# Reading the interface between a minibinder and a SAM domain

The starting design is a 78-residue minibinder whose three helices and connecting loops lie against its target, a SAM domain-containing protein. All structures and outcomes here are computed predictions, and none has been confirmed by experiment.

Target sequence: LHQKKHPILYIPFYLKLSKPVALWTQQDVCKWLKKHCPTQHQVYSDSFKQHDITGRALMRLTDRKLERMGIMQESQRQHILQQVLQLRVREEVRTLQLLTQEGS

Starting design: PSVLERFERILDRVLASAKRRGLLPPEREERARQRVRREFAEHRAKEAESPHADDPIDDSFLRAATNYRVLVAIAENQ

Structure prediction before any mutation:
């Protein structure tokens, strides 16, 4: 009765694999922003969408870039950047748990 | 080295690791490799449309994406 497997649903369920930030779309970033920076999401989600902030762009955000995006309050920029740093740390731990050859 | 050269080196390492761990039978390796190459090329083409296309791509991003794509290829490759 089932015709074929759904690849994405199968893998997270059986291998506990989640999509890395490197492959996050702009929509994925906005979901992350809503969860971890809800105040900034409420006000600036349209700016993240307009600037096409994908996972790759998210990891390269700087204070200057956030200001250029219209986030004029330093405290809000700093909060976003701190959450990005925490995300980067979590991505490093996750990457160590996956199939990666570490250099020696 | 170019993004393509770095990707290929990382792909070789990830596939070798998957084989060592018993996740990838040798007879399926080439199919997995070609699938991951195709997905890499498709994603790069989409990234070329972004206002961020000129940003450098870190090896850590290539490793994470390639690990994920290899695991997906293994899981879907009966």
């Amino acid at each position: 009765l089932h015709q074929k497997k759904h690849p994405i649903l199968y893998i997270p369920f059986y291998l506990k694999l989640s999509k890395p930030v490197a492959l996050w779309t702009q929509q994925d970033v906005c979901k992350w922003l809503k969860k971890h920076c809800p105040t900034q999401h409420q006000v600036y989600s349209d700016s993240f969408k307009q600037h096409d902030i994908t996972g790759r762009a998210l990891m390269r955000l700087t204070d200057r870039k956030l200001e250029r995006m219209g986030i004029m309050q330093e405290s809000q920029r700093q909060h976003i950047l701190q959450q990005v740093l925490q995300l980067r740390v979590r991505e490093e731990v996750r990457t160590l748990q996956l199939l990666t050859q570490e250099g020696s | 080295p170019s993004v393509l050269e770095r990707f290929e080196r990382i792909l070789d390492r990830v596939l070798a690791s998957a084989k060592r761990r018993g996740l990838l039978p040798p007879e399926r390796e080439e199919r997995a490799r070609q699938r991951v190459r195709r997905e890499f090329a498709e994603h790069r083409a989409k990234e070329a449309e972004s206002p961020h296309a000129d940003d450098p791509i870190d090896d850590s991003f290539l490793r994470a994406a390639t690990n994920y794509r290899v695991l997906v290829a293994i899981a879907e490759n009966q």

The binder's third helix sets Phe61 against target Ala22, Arg56 and Met59, and Tyr68 along target Leu17 to Pro20 and Leu23. The loop before it follows target His51, Asp52, Arg56 and Arg60, while Glu47 in the second helix forms a salt bridge with target Arg56. The first helix lies beside target Leu99 and Gln101. Each new design is compared with the best so far, called the current lead.

## The first helix and the surfaces around target Arg60 and Leu99

If the binder takes on Ala16His and Pro56Lys, its engagement with the target will likely be impaired. Binder Ala16 only grazes target Gln101, whereas Pro56 rests on target Arg60. The variant has no reliable pose. Lysine may both loosen the loop and repel the arginine, but the effects of the two swaps cannot be separated.

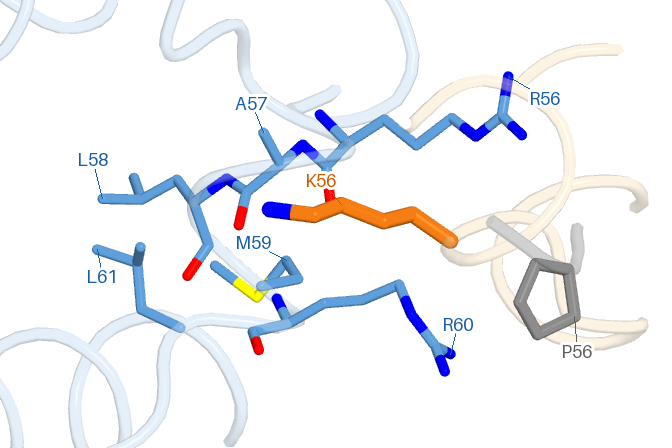
Pro56Lys overlaid on the earlier pose, with the old side chain gray, the new one orange and target residues, including Arg56 and Arg60, blue. Throughout, dashed lines are the polar contacts of just the one model drawn; the description keeps to bonds found in a majority of the models.

The thing to know about Arg21Gln with Asn67Leu is that the pair greatly strengthens the predicted interaction. Binder position 21 moves from target Leu99 to Glu102. Binder Leu67 gives up asparagine's hydrogen bond to the target Leu99 backbone and its contact with Thr100, but stays against Leu98 and Leu99, a nonpolar patch that plausibly suits leucine better. The pose also shifts: binder Phe61 gains target Gly55, and binder Leu71 leaves target Leu99. Neither swap earns sole credit, and both pass into the new lead.

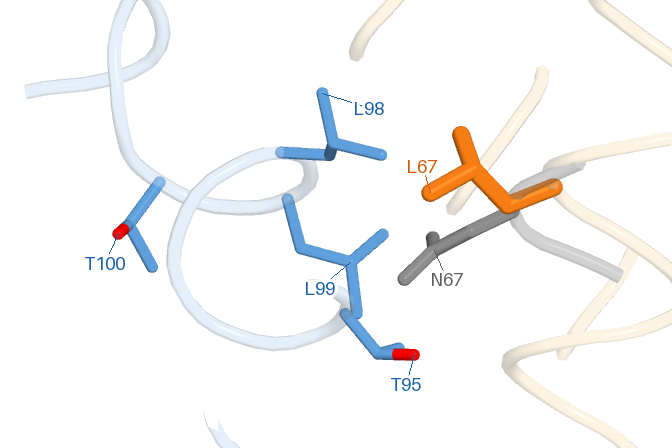
Asn67Leu beside target Thr95, Leu98, Leu99 and Thr100.

The design with Gln21Arg and Asp55Glu is predicted to associate far less readily than the current lead. In the lead, binder Gln21 touches target Glu102, while Asp55 makes a backbone hydrogen bond to target Arg56 and a salt bridge to Arg60. The variant cannot be placed with confidence. Glutamate keeps the charge, but its extra length may spoil the geometry; restoring arginine may also undo part of the previous gain.

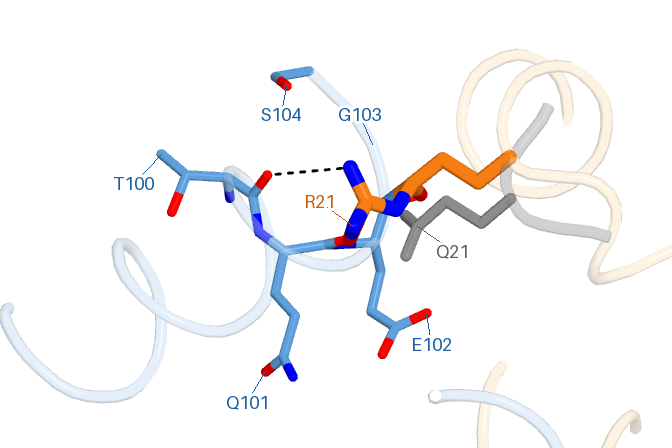
Gln21Arg near target Gln101, Glu102 and Gly103.

## The third helix and the first loop

If Phe61Leu is tested, it is expected to come out far behind the current lead. Binder Phe61 spans target Ala22, Gly55, Arg56 and Met59, and no dependable pose remains with leucine. Because this swap stands alone, it suggests that hydrophobicity is not enough here: the site seems to need the ring's breadth and flat face.

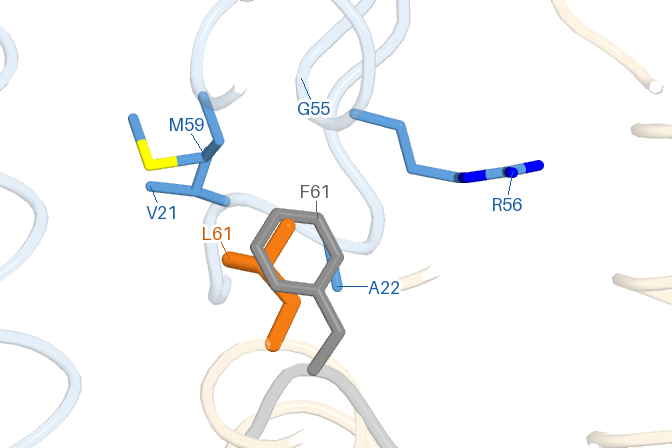
Phe61Leu among target Ala22, Gly55, Arg56 and Met59.

If Leu23Val, Ala64Gly and Arg69Ile are engineered into the binder, the target is predicted to find it a much looser partner. Binder Leu23 lies against target Pro7, Ile8 and Ile11, while Ala64 and Arg69 make only glancing contacts. The new pose is uncertain. Valine shortens the reach to that nonpolar patch and glycine tends to destabilize helices, though any of the three swaps could contribute.

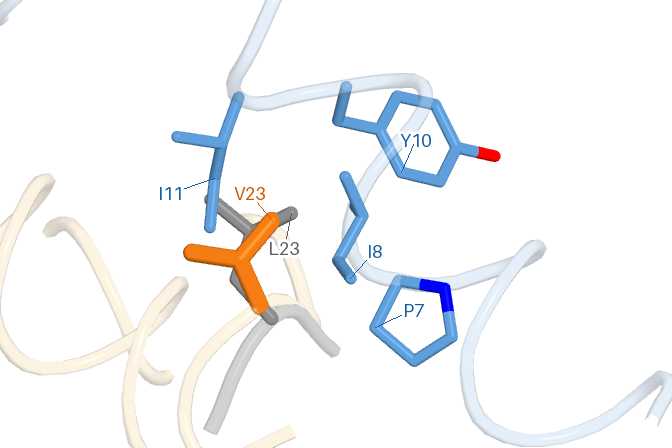
Binder Leu23Val facing target Pro7, Ile8 and Ile11.

If the binder takes on Gln21Met and Leu23Phe, its predicted engagement is severely impaired. Binder Met21 keeps the contact with target Glu102, but Phe23 loses leucine's hold on target Pro7, Ile8 and Ile11 and merely brushes Leu9. Binder Phe61 also loses target Gly55. A poorly fitting ring is a reasonable inference, although methionine is not cleared.

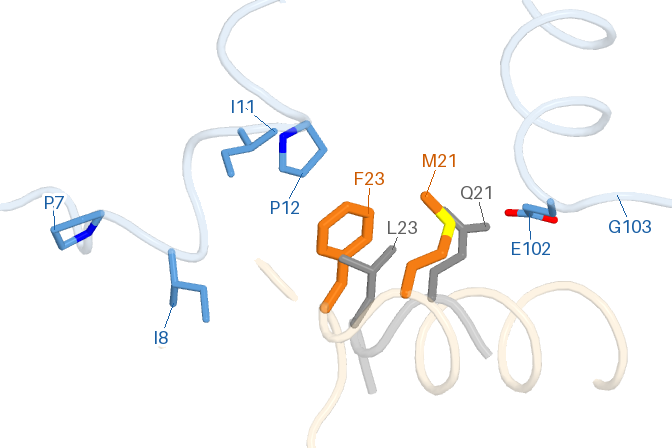
Leu23Phe and Gln21Met with target Pro7, Ile8, Ile11 and Glu102.

The thing to know about Arg63Trp is that it sharply weakens the modelled interaction. Binder Arg63 leans on target Leu99, and the tryptophan variant finds no convincing pose. Arginine offers a flexible hydrocarbon stem with a tip that can stay in water, an arrangement that a rigid, bulky ring may be unable to copy.

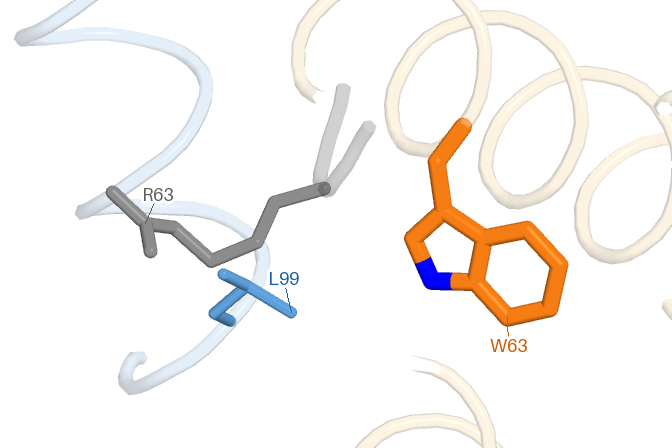
Arg63Trp overlaid on the earlier pose beside target Leu99.

With Glu47Asp, Leu67Val and Arg69Asn, the binder is predicted to associate about as readily as the current lead. Binder Asp47 keeps the salt bridge to target Arg56 but loses the packing, Val67 retains target Leu98 but not Leu99, and position 69 still skims target Leu23. Shorter side chains seem tolerable in this combination, but the lead stays unchanged.

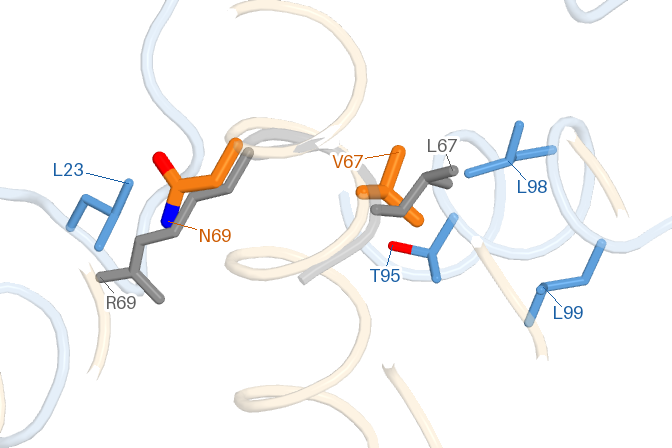
Leu67Val and Arg69Asn with target Leu23, Thr95, Leu98 and Leu99.

## The two loops

If His52Ile and Ile57Asp are tested together, the design is expected to fall behind the current lead. Binder His52 hydrogen-bonds to the backbone of target His51 and Asp52 and rests on Ala57; isoleucine hardly reaches them. Binder Asp57 stays against target Arg56 and adds salt bridges to it and Arg60. Nearby, binder Asp58 pairs with target Arg88, and Asp55 and Pro56 gain backbone hydrogen bonds to target Arg60, although Pro56 loses its packing there. The added polar contacts may fail to repay the loss of histidine's bonds.

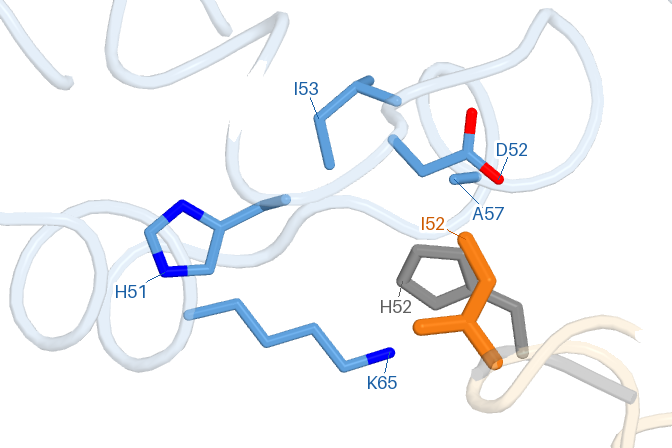
His52Ile near target His51, Asp52 and Ala57.

If Pro51His and Ala53Asp are built in, the binder becomes a far looser predicted partner. Binder Pro51 sits against target Asp52, and Ala53 makes a backbone hydrogen bond to target Arg56. No trustworthy pose emerges after the swaps. Losing proline's rigidity or adding a charge could each disturb the shape that presents this loop's backbone.

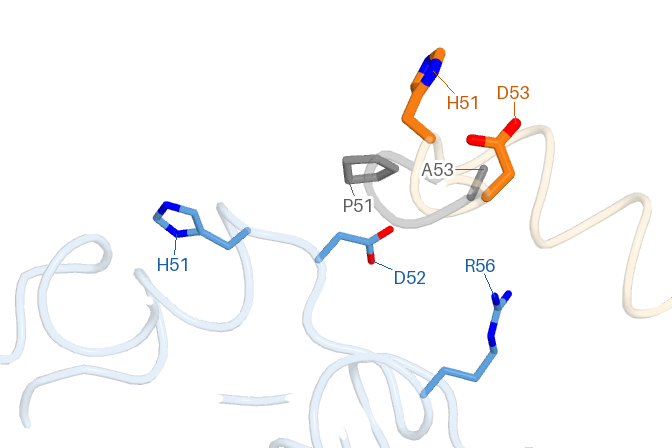
Pro51His and Ala53Asp beside target His51, Asp52 and Arg56.

If the binder takes on Gln21Arg and Ser50Trp, its engagement is expected to suffer greatly. Binder Arg21 exchanges target Glu102 for Gln101 and a hydrogen bond to the Leu98 backbone. Where serine only grazes target Asp52, Trp50 bonds to that residue's backbone and covers Asp52, Thr54, Arg56 and Ala57. Binder Tyr68 also gains target Leu17 and Ser18. Against these gains, binder His52 loses its bond to target Asp52, which may matter, but the contacts do not fully explain so large a fall.

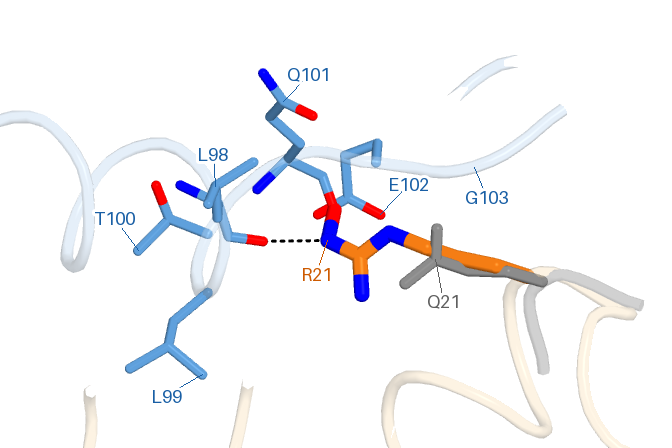
Gln21Arg with target Leu98, Gln101 and Glu102.

The thing to know about Gly22Leu is that it greatly weakens the predicted interaction. Binder Gly22 has no lasting contact with the target, yet replacing it leaves the pose unresolved. Glycine permits backbone angles that other residues resist, so it may enable the turn that positions binder Leu23.

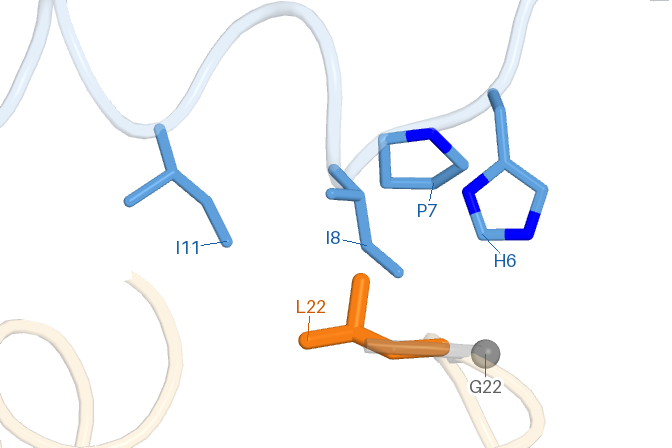
Gly22Leu overlaid on the earlier pose near target His6, Pro7, Ile8 and Ile11.

## The edges and faces of the helices

The Ala75Glu design is predicted to associate more readily than the current lead. Binder Ala75 scarcely reaches target Ile11 and Leu15, whereas glutamate packs against target Tyr14. The longer side chain probably bridges a gap at the edge of the interface while leaving its charge exposed to water. This design becomes the lead.

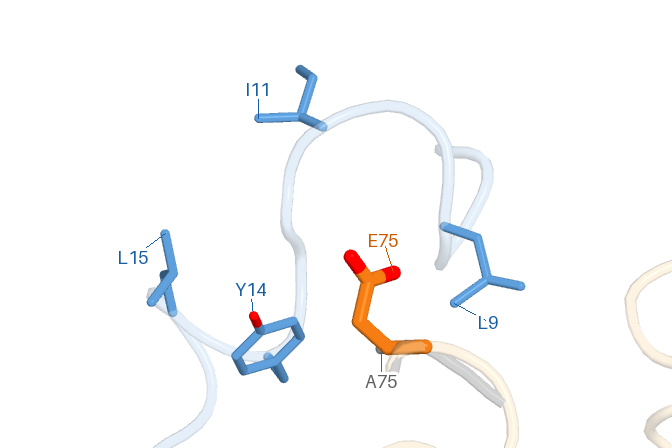
Ala75Glu beside target Ile11, Tyr14 and Leu15.

If Glu49Arg is tested, it should come out about level with the current lead. Neither side chain keeps a contact with the target. A close approach between the like charges of binder Arg44 and target Arg56 disappears, with no evident benefit, and the swap is not kept.

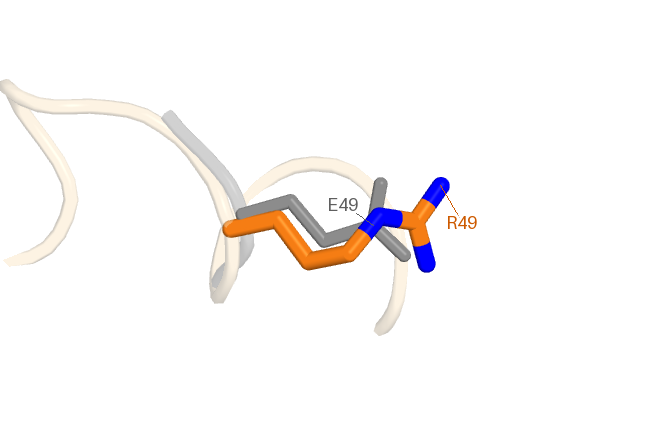
Glu49Arg, with no target residue near enough to be drawn.

If Leu67Val and Arg69Glu are engineered in, the target is expected to find the binder a much looser partner. Binder Val67 still meets target Leu98 and Leu99, but Glu69 only brushes target Leu23, on which Arg69 rests in this lead. Valine's earlier tolerance alongside Asp47 and Asn69 casts suspicion on the charge reversal, although the differing backgrounds prevent a firm assignment.

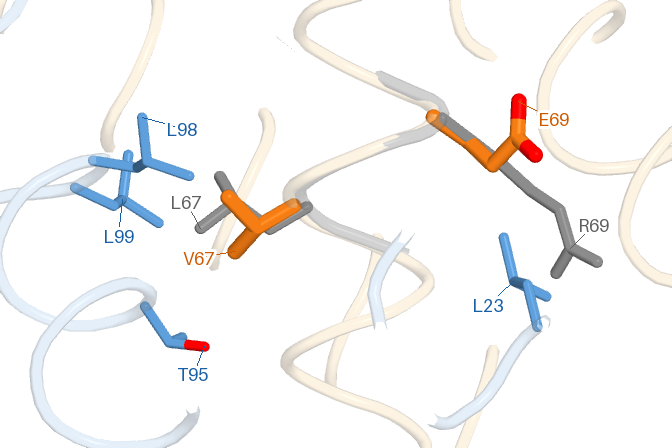
Leu67Val and Arg69Glu with target Leu23, Leu98 and Leu99.

If the binder takes on Arg13Glu, Arg28Leu and Val36Ala, its engagement is predicted to be enhanced. None of these positions holds a steady target contact in the lead or the variant, but binder Arg63 gains packing against target Thr95 and Leu99. The effect is presumably indirect, perhaps through how the helices settle together. All three swaps are carried forward, with their individual contributions unknown.

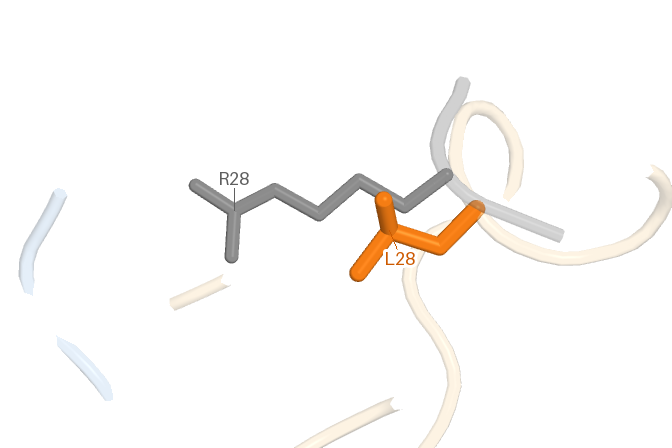
Arg28Leu, with no target residue within drawing range.

The thing to know about Gln21Ser, Asp55Lys and Tyr68Asp is that together they severely weaken the computed interaction. In the lead, binder Gln21 now hydrogen-bonds to the target Leu98 backbone, Asp55 pairs with target Arg60, and Tyr68 covers target Leu17 to Pro20 and Leu23. The variant has no credible pose. Each swap is suspect: serine has less reach, lysine faces a like charge, and aspartate removes a broad packing surface.

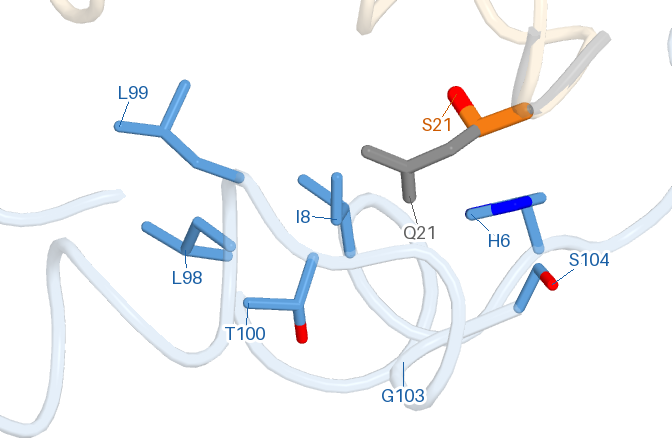
Gln21Ser overlaid on the earlier pose near target Ile8, Leu98 and Leu99.

## The whole interface

The best design overall carries Arg13Glu, Arg21Gln, Arg28Leu, Val36Ala, Asn67Leu and Ala75Glu. It is predicted to be far better than the start, and its interface is modelled with confidence.

Final design: PSVLERFERILDEVLASAKRQGLLPPELEERARQRARREFAEHRAKEAESPHADDPIDDSFLRAATLYRVLVAIEENQ

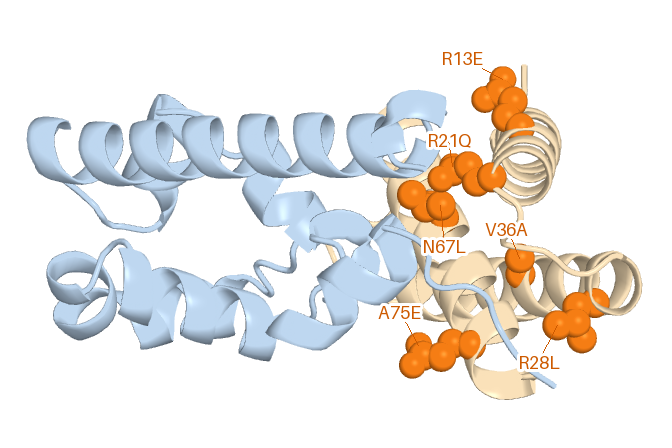
The final complex, with the target pale blue, the binder pale orange and side chains that differ from the start as orange spheres.

The predictions favor a third helix with aromatic rings at binder positions 61 and 68, the evidence being most direct for Phe61. They also favor Leu67 against target Leu98 and Leu99 together with Gln21 nearby, a flexible Arg63, and Glu75 reaching target Tyr14. Around target Arg56 and Arg60, they favor acidic side chains at binder positions 47 and 55, with Pro51, His52, Ala53 and Pro56 preserving the loop's packing and hydrogen bonds. In the binder's first loop, they prefer Gly22 followed by leucine.

The clearest things to avoid are leucine at binder position 22 or 61 and tryptophan at 63. Combined swaps also caution against positive charge facing target Arg60, glutamate at binder position 69 and resizing binder Leu23. In these models, extra contacts do not rescue designs that lose the hydrogen bonding of binder His52.